Scientist: The target is a DUF2258 domain-containing protein from Thermoprotei: MAKARLRKVIGGYVTVTLPPENAIELIEKLRERLGRGGEDVEDALRIIRNFDTFYEFMRKKFKEFLYPKKSVSDMIKGNVIVDKVKLIKNGEKLVTIVFDRSVEDRVVEETIRDMGLDLVVEE

The starting nanobody, numbered sequentially, is: DVQLVESGGGLVQPGGSLRLSCAYSGSVSSIYSIDWYRQAPGKERELVAGIDLRATNYADSTNYADSVKGRFTISRDSAKNTVYLQMNSLKPEDTAVYYCNAFDWRSPDFPPYWGQGTQVTVSS

Colleague: All structures and binding outcomes here are computational estimates, not measurements.

Scientist: Is predicted binding tighter or looser after R54Y in the binder's CDR2?

Colleague: Tighter. The starting design has no reliable pose, whereas Y54 rests against target K69. An aromatic ring probably suits that lysine better than another positive charge. This variant becomes the incumbent, the design to build on and beat.

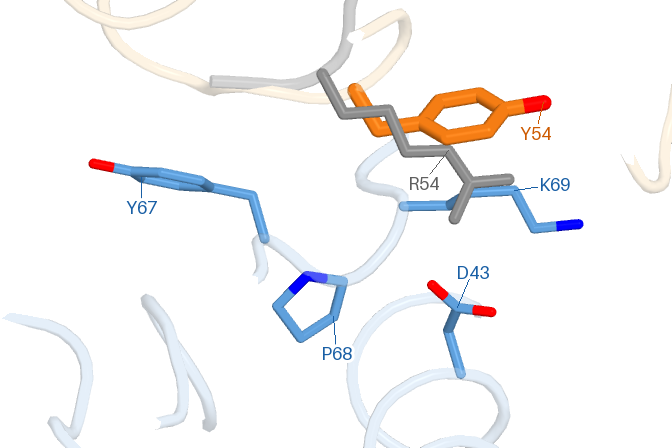
R54Y near target Y67 and K69, with the old side chain gray, the new orange and target residues blue. Here and below, any dashes link polar atoms that lie close in one sampled model; some don't hold up in repeat predictions, and the text doesn't count them.

Scientist: Is N101W, in CDR3, expected to outperform the incumbent?

Colleague: No, it underperforms and is dropped. N101 has no stable target contact, and tryptophan leaves the pose uncertain, perhaps through crowding.

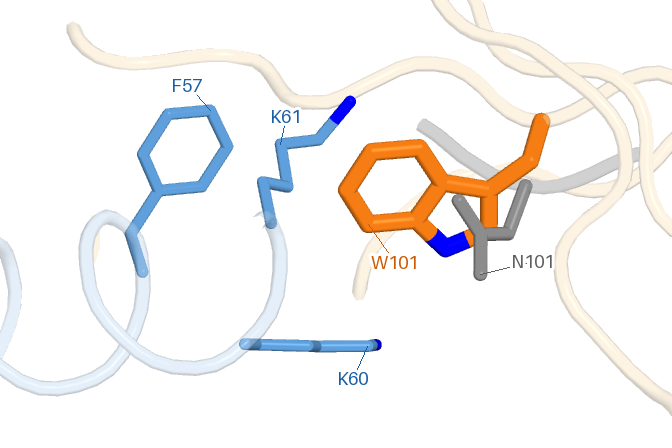
N101W near target F57, K60 and K61.

Scientist: Do S29Q and Y32W in CDR1, with N101F, raise, lower or preserve predicted binding?

Colleague: They lower it sharply, so the incumbent stays. Of the original residues, only Y32 holds a steady contact, against target F54. The variant has no convincing pose, and no single mutation can be blamed.

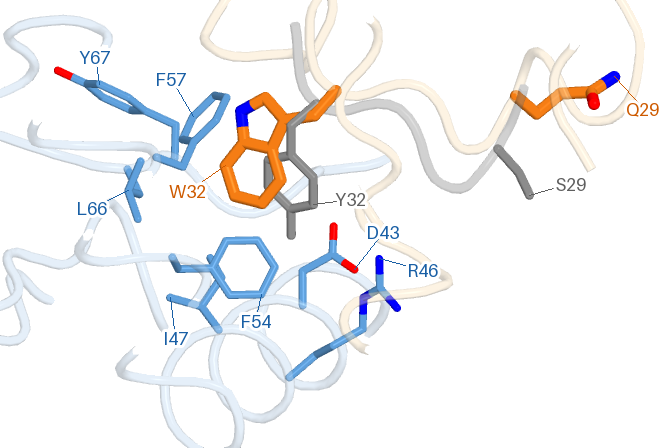
Y32W and S29Q near target D43, F54 and F57.

Scientist: Is W105D, in CDR3, predicted to be an improvement?

Colleague: No, a step backward. W105 lies against target R46, N50 and F54. In a shifted pose, aspartate gains a salt bridge to target K69 and a backbone hydrogen bond with R46, but approaches the negative D43. Repulsion and lost packing probably outweigh the gains, and W105 stays.

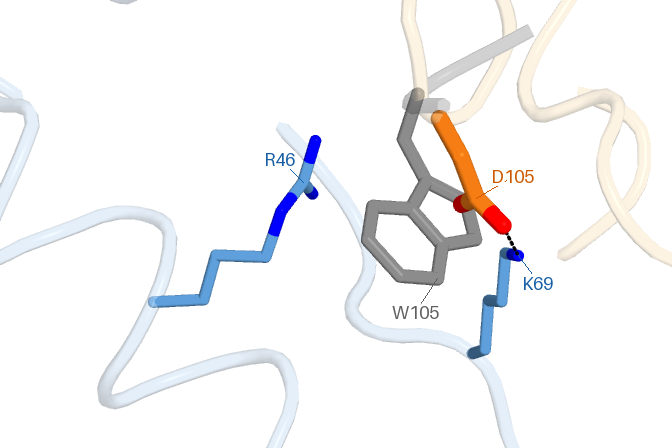
W105D near target R46 and K69, with the old binder laid onto the new pose.

Scientist: Is modelled binding tighter or looser with T56R in CDR2 plus F103Y and D104N in CDR3?

Colleague: Much tighter, and all three carry forward. R56 keeps threonine's contact with target K70, reaches M75 and forms a salt bridge with D100. Y103 keeps target F57, trading T53 and F54 for packing and a hydrogen bond with K61. Residue 104 has no lasting contact either way. The pose shifts, moving binder Y32 onto target D43 and K69 and giving binder S29 a backbone hydrogen bond with K69. The new polar pairings plausibly help, but no mutation is isolated.

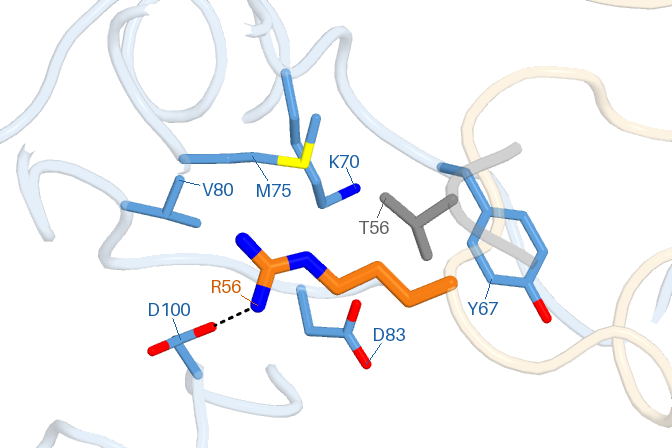
T56R near target K70, M75 and D100.

Scientist: Does Y54E outperform this incumbent in the predictions?

Colleague: No, it falls far short and is discarded. Y54 leans on target K69 and makes a backbone hydrogen bond with K70; glutamate gives no dependable pose. Opposite charge apparently cannot replace the ring's packing.

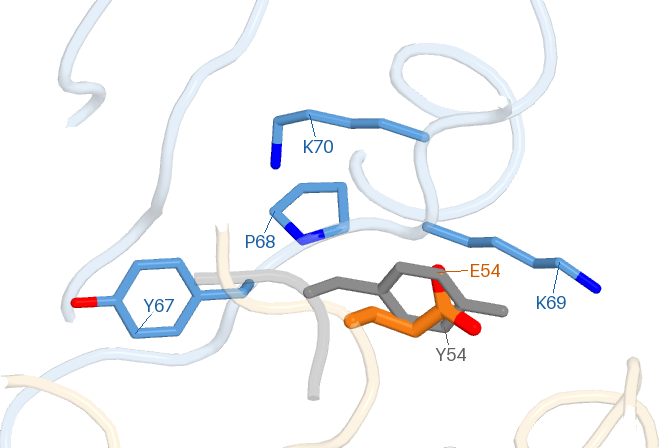
Y54E near target K69 and K70.

Scientist: What do S29K, Y54D and F110W do to computed binding?

Colleague: They lower it greatly, and none is kept. No clear pose remains. Besides altering two binder residues that touch target K69, this step enlarges CDR3's F110, which sits against target T53, F54 and F57. Any of these could matter.

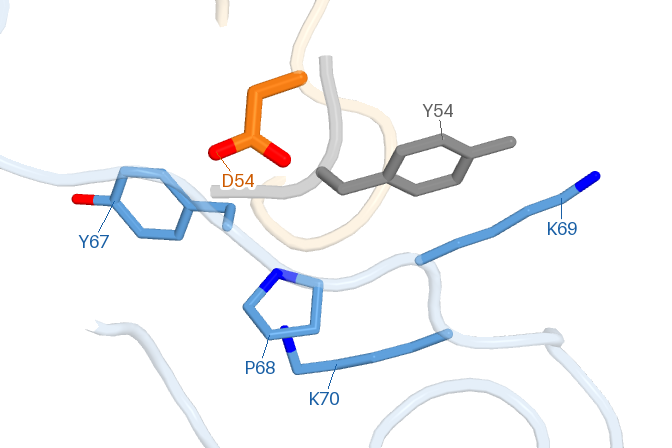
Y54D near target K69 and K70.

Scientist: Is W105D a predicted improvement on the present incumbent?

Colleague: No, a large step backward, so it is rejected again. W105 now nestles among target I47, F54, F57, L66 and Y67, while the aspartate variant cannot be placed reliably. This hydrophobic patch probably tolerates a charge poorly.

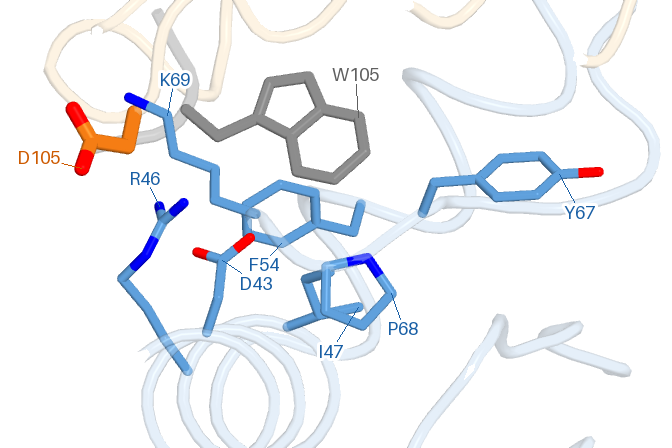
W105D near target I47, F54 and Y67.

Scientist: Tighter or looser predicted binding after S33Y in CDR1?

Colleague: Tighter, making a new incumbent. Serine only grazes target F57 and K63, whereas tyrosine packs against both and K61. The extra packing seems to outweigh a lost hydrogen bond from binder N63 to target K63.

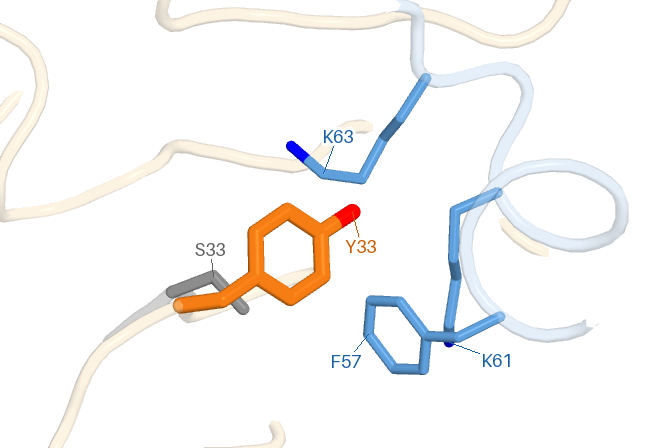
S33Y near target F57, K61 and K63.

Scientist: Is A55F in CDR2, with R106D and D109H in CDR3, expected to outperform that?

Colleague: No, it underperforms badly and is set aside. Residue 55 still touches target Y67, and 109 still skims T53. Residue 106 swaps salt bridges with target E39 and D43 for one with K69. The pose shifts, and binder S29 and Y32 lose their hydrogen bonds. Charge reversal is a plausible cause, though it is not tested alone.

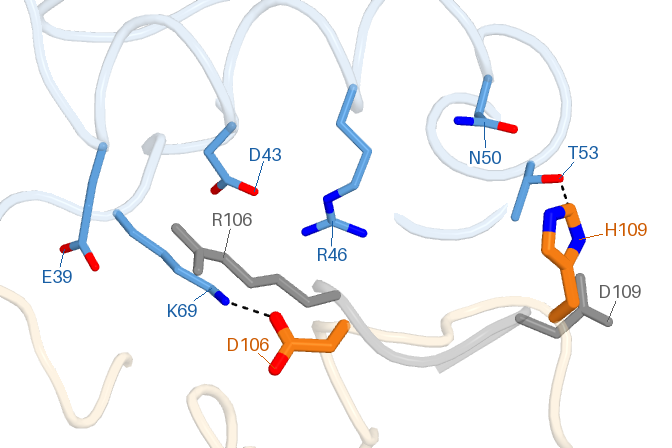
R106D and D109H near target E39, D43, T53 and K69.

Scientist: Do Y54I, A55M and R106E raise, lower or preserve modelled binding?

Colleague: They lower it steeply, so the incumbent stands. I54 touches target Y67 instead of K69 and K70, while M55 loses alanine's contact with Y67. E106 leaves the target's acidic pair for K69, and binder S29 and Y32 again lose their hydrogen bonds. That fits a preference for positive charge at 106 without proving it.

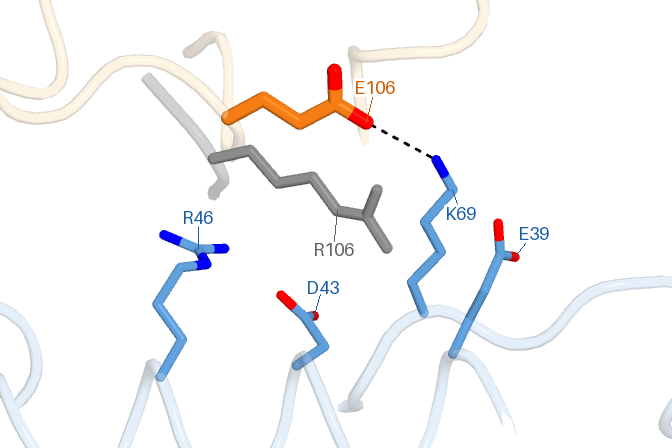
R106E near target E39, D43 and K69.

Scientist: Is Y32W alone predicted to be an improvement?

Colleague: No, a major setback, and Y32 stays. Tyrosine hydrogen-bonds to target D43 and packs against D43 and K69; tryptophan lies on F57 and L66 instead. Binder Y54, W105 and R106 each lose a contact too, suggesting that tyrosine helps seat the wider interface.

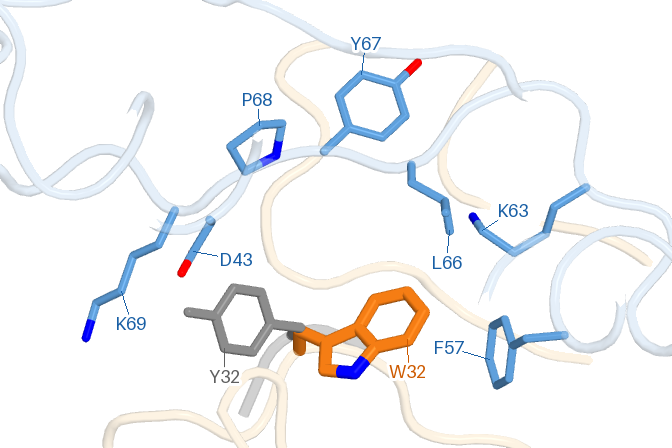
Y32W near target D43, F57, L66 and K69.

Scientist: Is computed binding tighter or looser after W105Y?

Colleague: Tighter, and it carries forward. Both rings touch target F54, F57 and L66, so the contacts do not explain the gain.

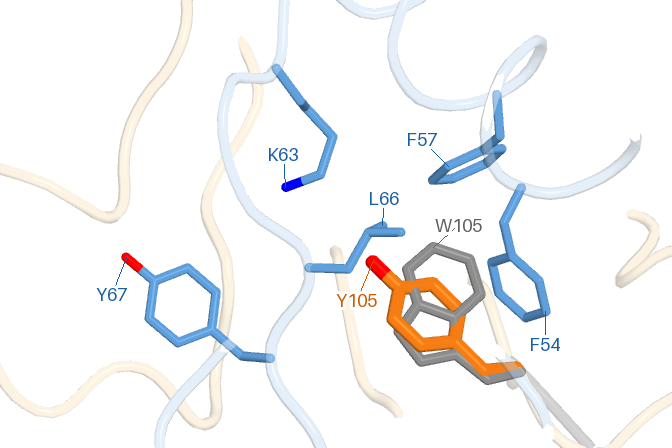
W105Y near target F54, F57 and L66.

Scientist: Is a variant with Y33F, Y54H and Y103F predicted to outperform the incumbent?

Colleague: No, it does far worse and is dropped, with no trustworthy pose. It removes hydroxyls from two rings against target F57 and K61, including Y103's, which hydrogen-bonds to K61, and changes the ring beside K69. These effects cannot be separated.

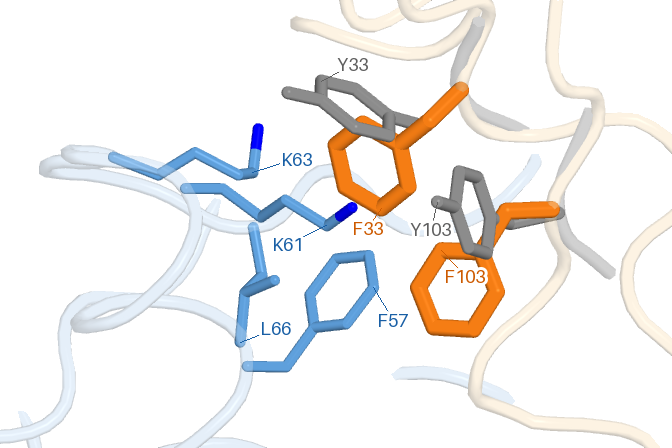
Y103F and Y33F near target F57, K61 and K63, laid onto the earlier design's pose.

Scientist: How do S29Y and S30R in CDR1, with Y103M, affect predicted binding?

Colleague: They lower it heavily, leaving the pose unresolved, and none is retained. Binder S30 has no stable partner, but S29 bonds with target K69, and Y103 engages F57 and K61. Losing that ring and hydroxyl may contribute.

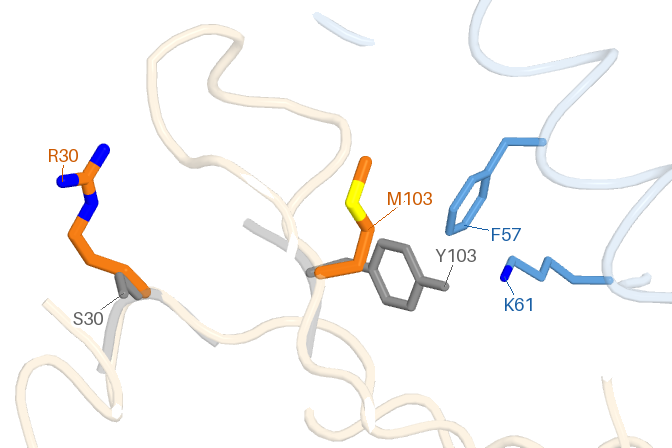
Y103M and S30R with target F57 and K61, laid onto the earlier design's pose.

Scientist: Is S30W by itself an expected improvement?

Colleague: No, a large step backward, so serine stays. Neither residue holds a target contact. Binder R106 loses its salt bridge with target E39, but local contacts do not explain why.

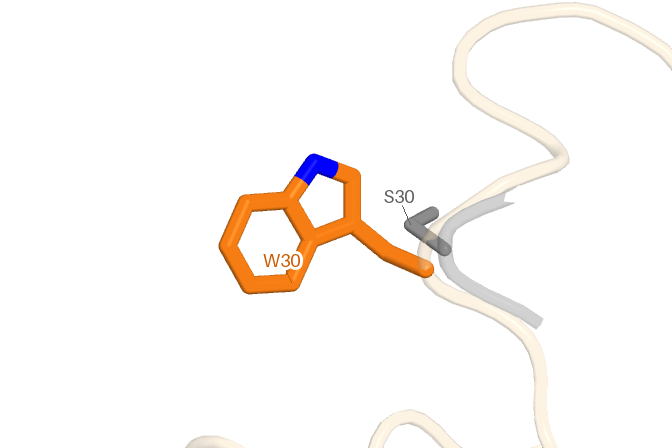
S30W, with no target residue close enough to draw.

Scientist: Which design is best overall?

Colleague: The one carrying S33Y, R54Y, T56R, F103Y, D104N and W105Y. It has a confidently modelled interface and is predicted to bind far better than the start: DVQLVESGGGLVQPGGSLRLSCAYSGSVSSIYYIDWYRQAPGKERELVAGIDLYARNYADSTNYADSVKGRFTISRDSAKNTVYLQMNSLKPEDTAVYYCNAYNYRSPDFPPYWGQGTQVTVSS

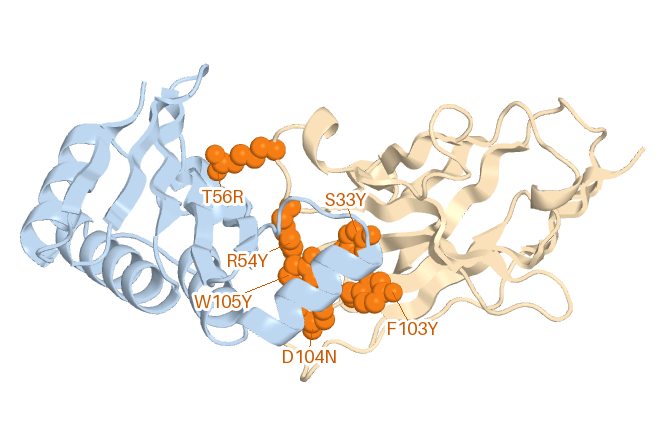
The final complex, with the target pale blue, the binder pale orange and side chains that differ from the start as orange spheres.

Scientist: What does this target want from a binder?

Colleague: The predictions favor aromatic rings around the target's F54 and F57: binder Y33, Y103, Y105 and F110, with tyrosine preferred over tryptophan at 105. They also favor tyrosines at 32 and 54 against target K69.

Complementary charges surround those rings. Binder R106 pairs with target E39 and D43, and binder R56 with target D100, though neither arginine is tested alone. The unchanged binder D35, D52 and D60 pair with target K61, K63 and K84, respectively.

The predictions disfavor acidic residues at binder 54 and 105, and probably 106, despite nearby target lysines. They also disfavor tryptophan at 30, 32 and 101, so even a position without target contacts may not tolerate extra bulk.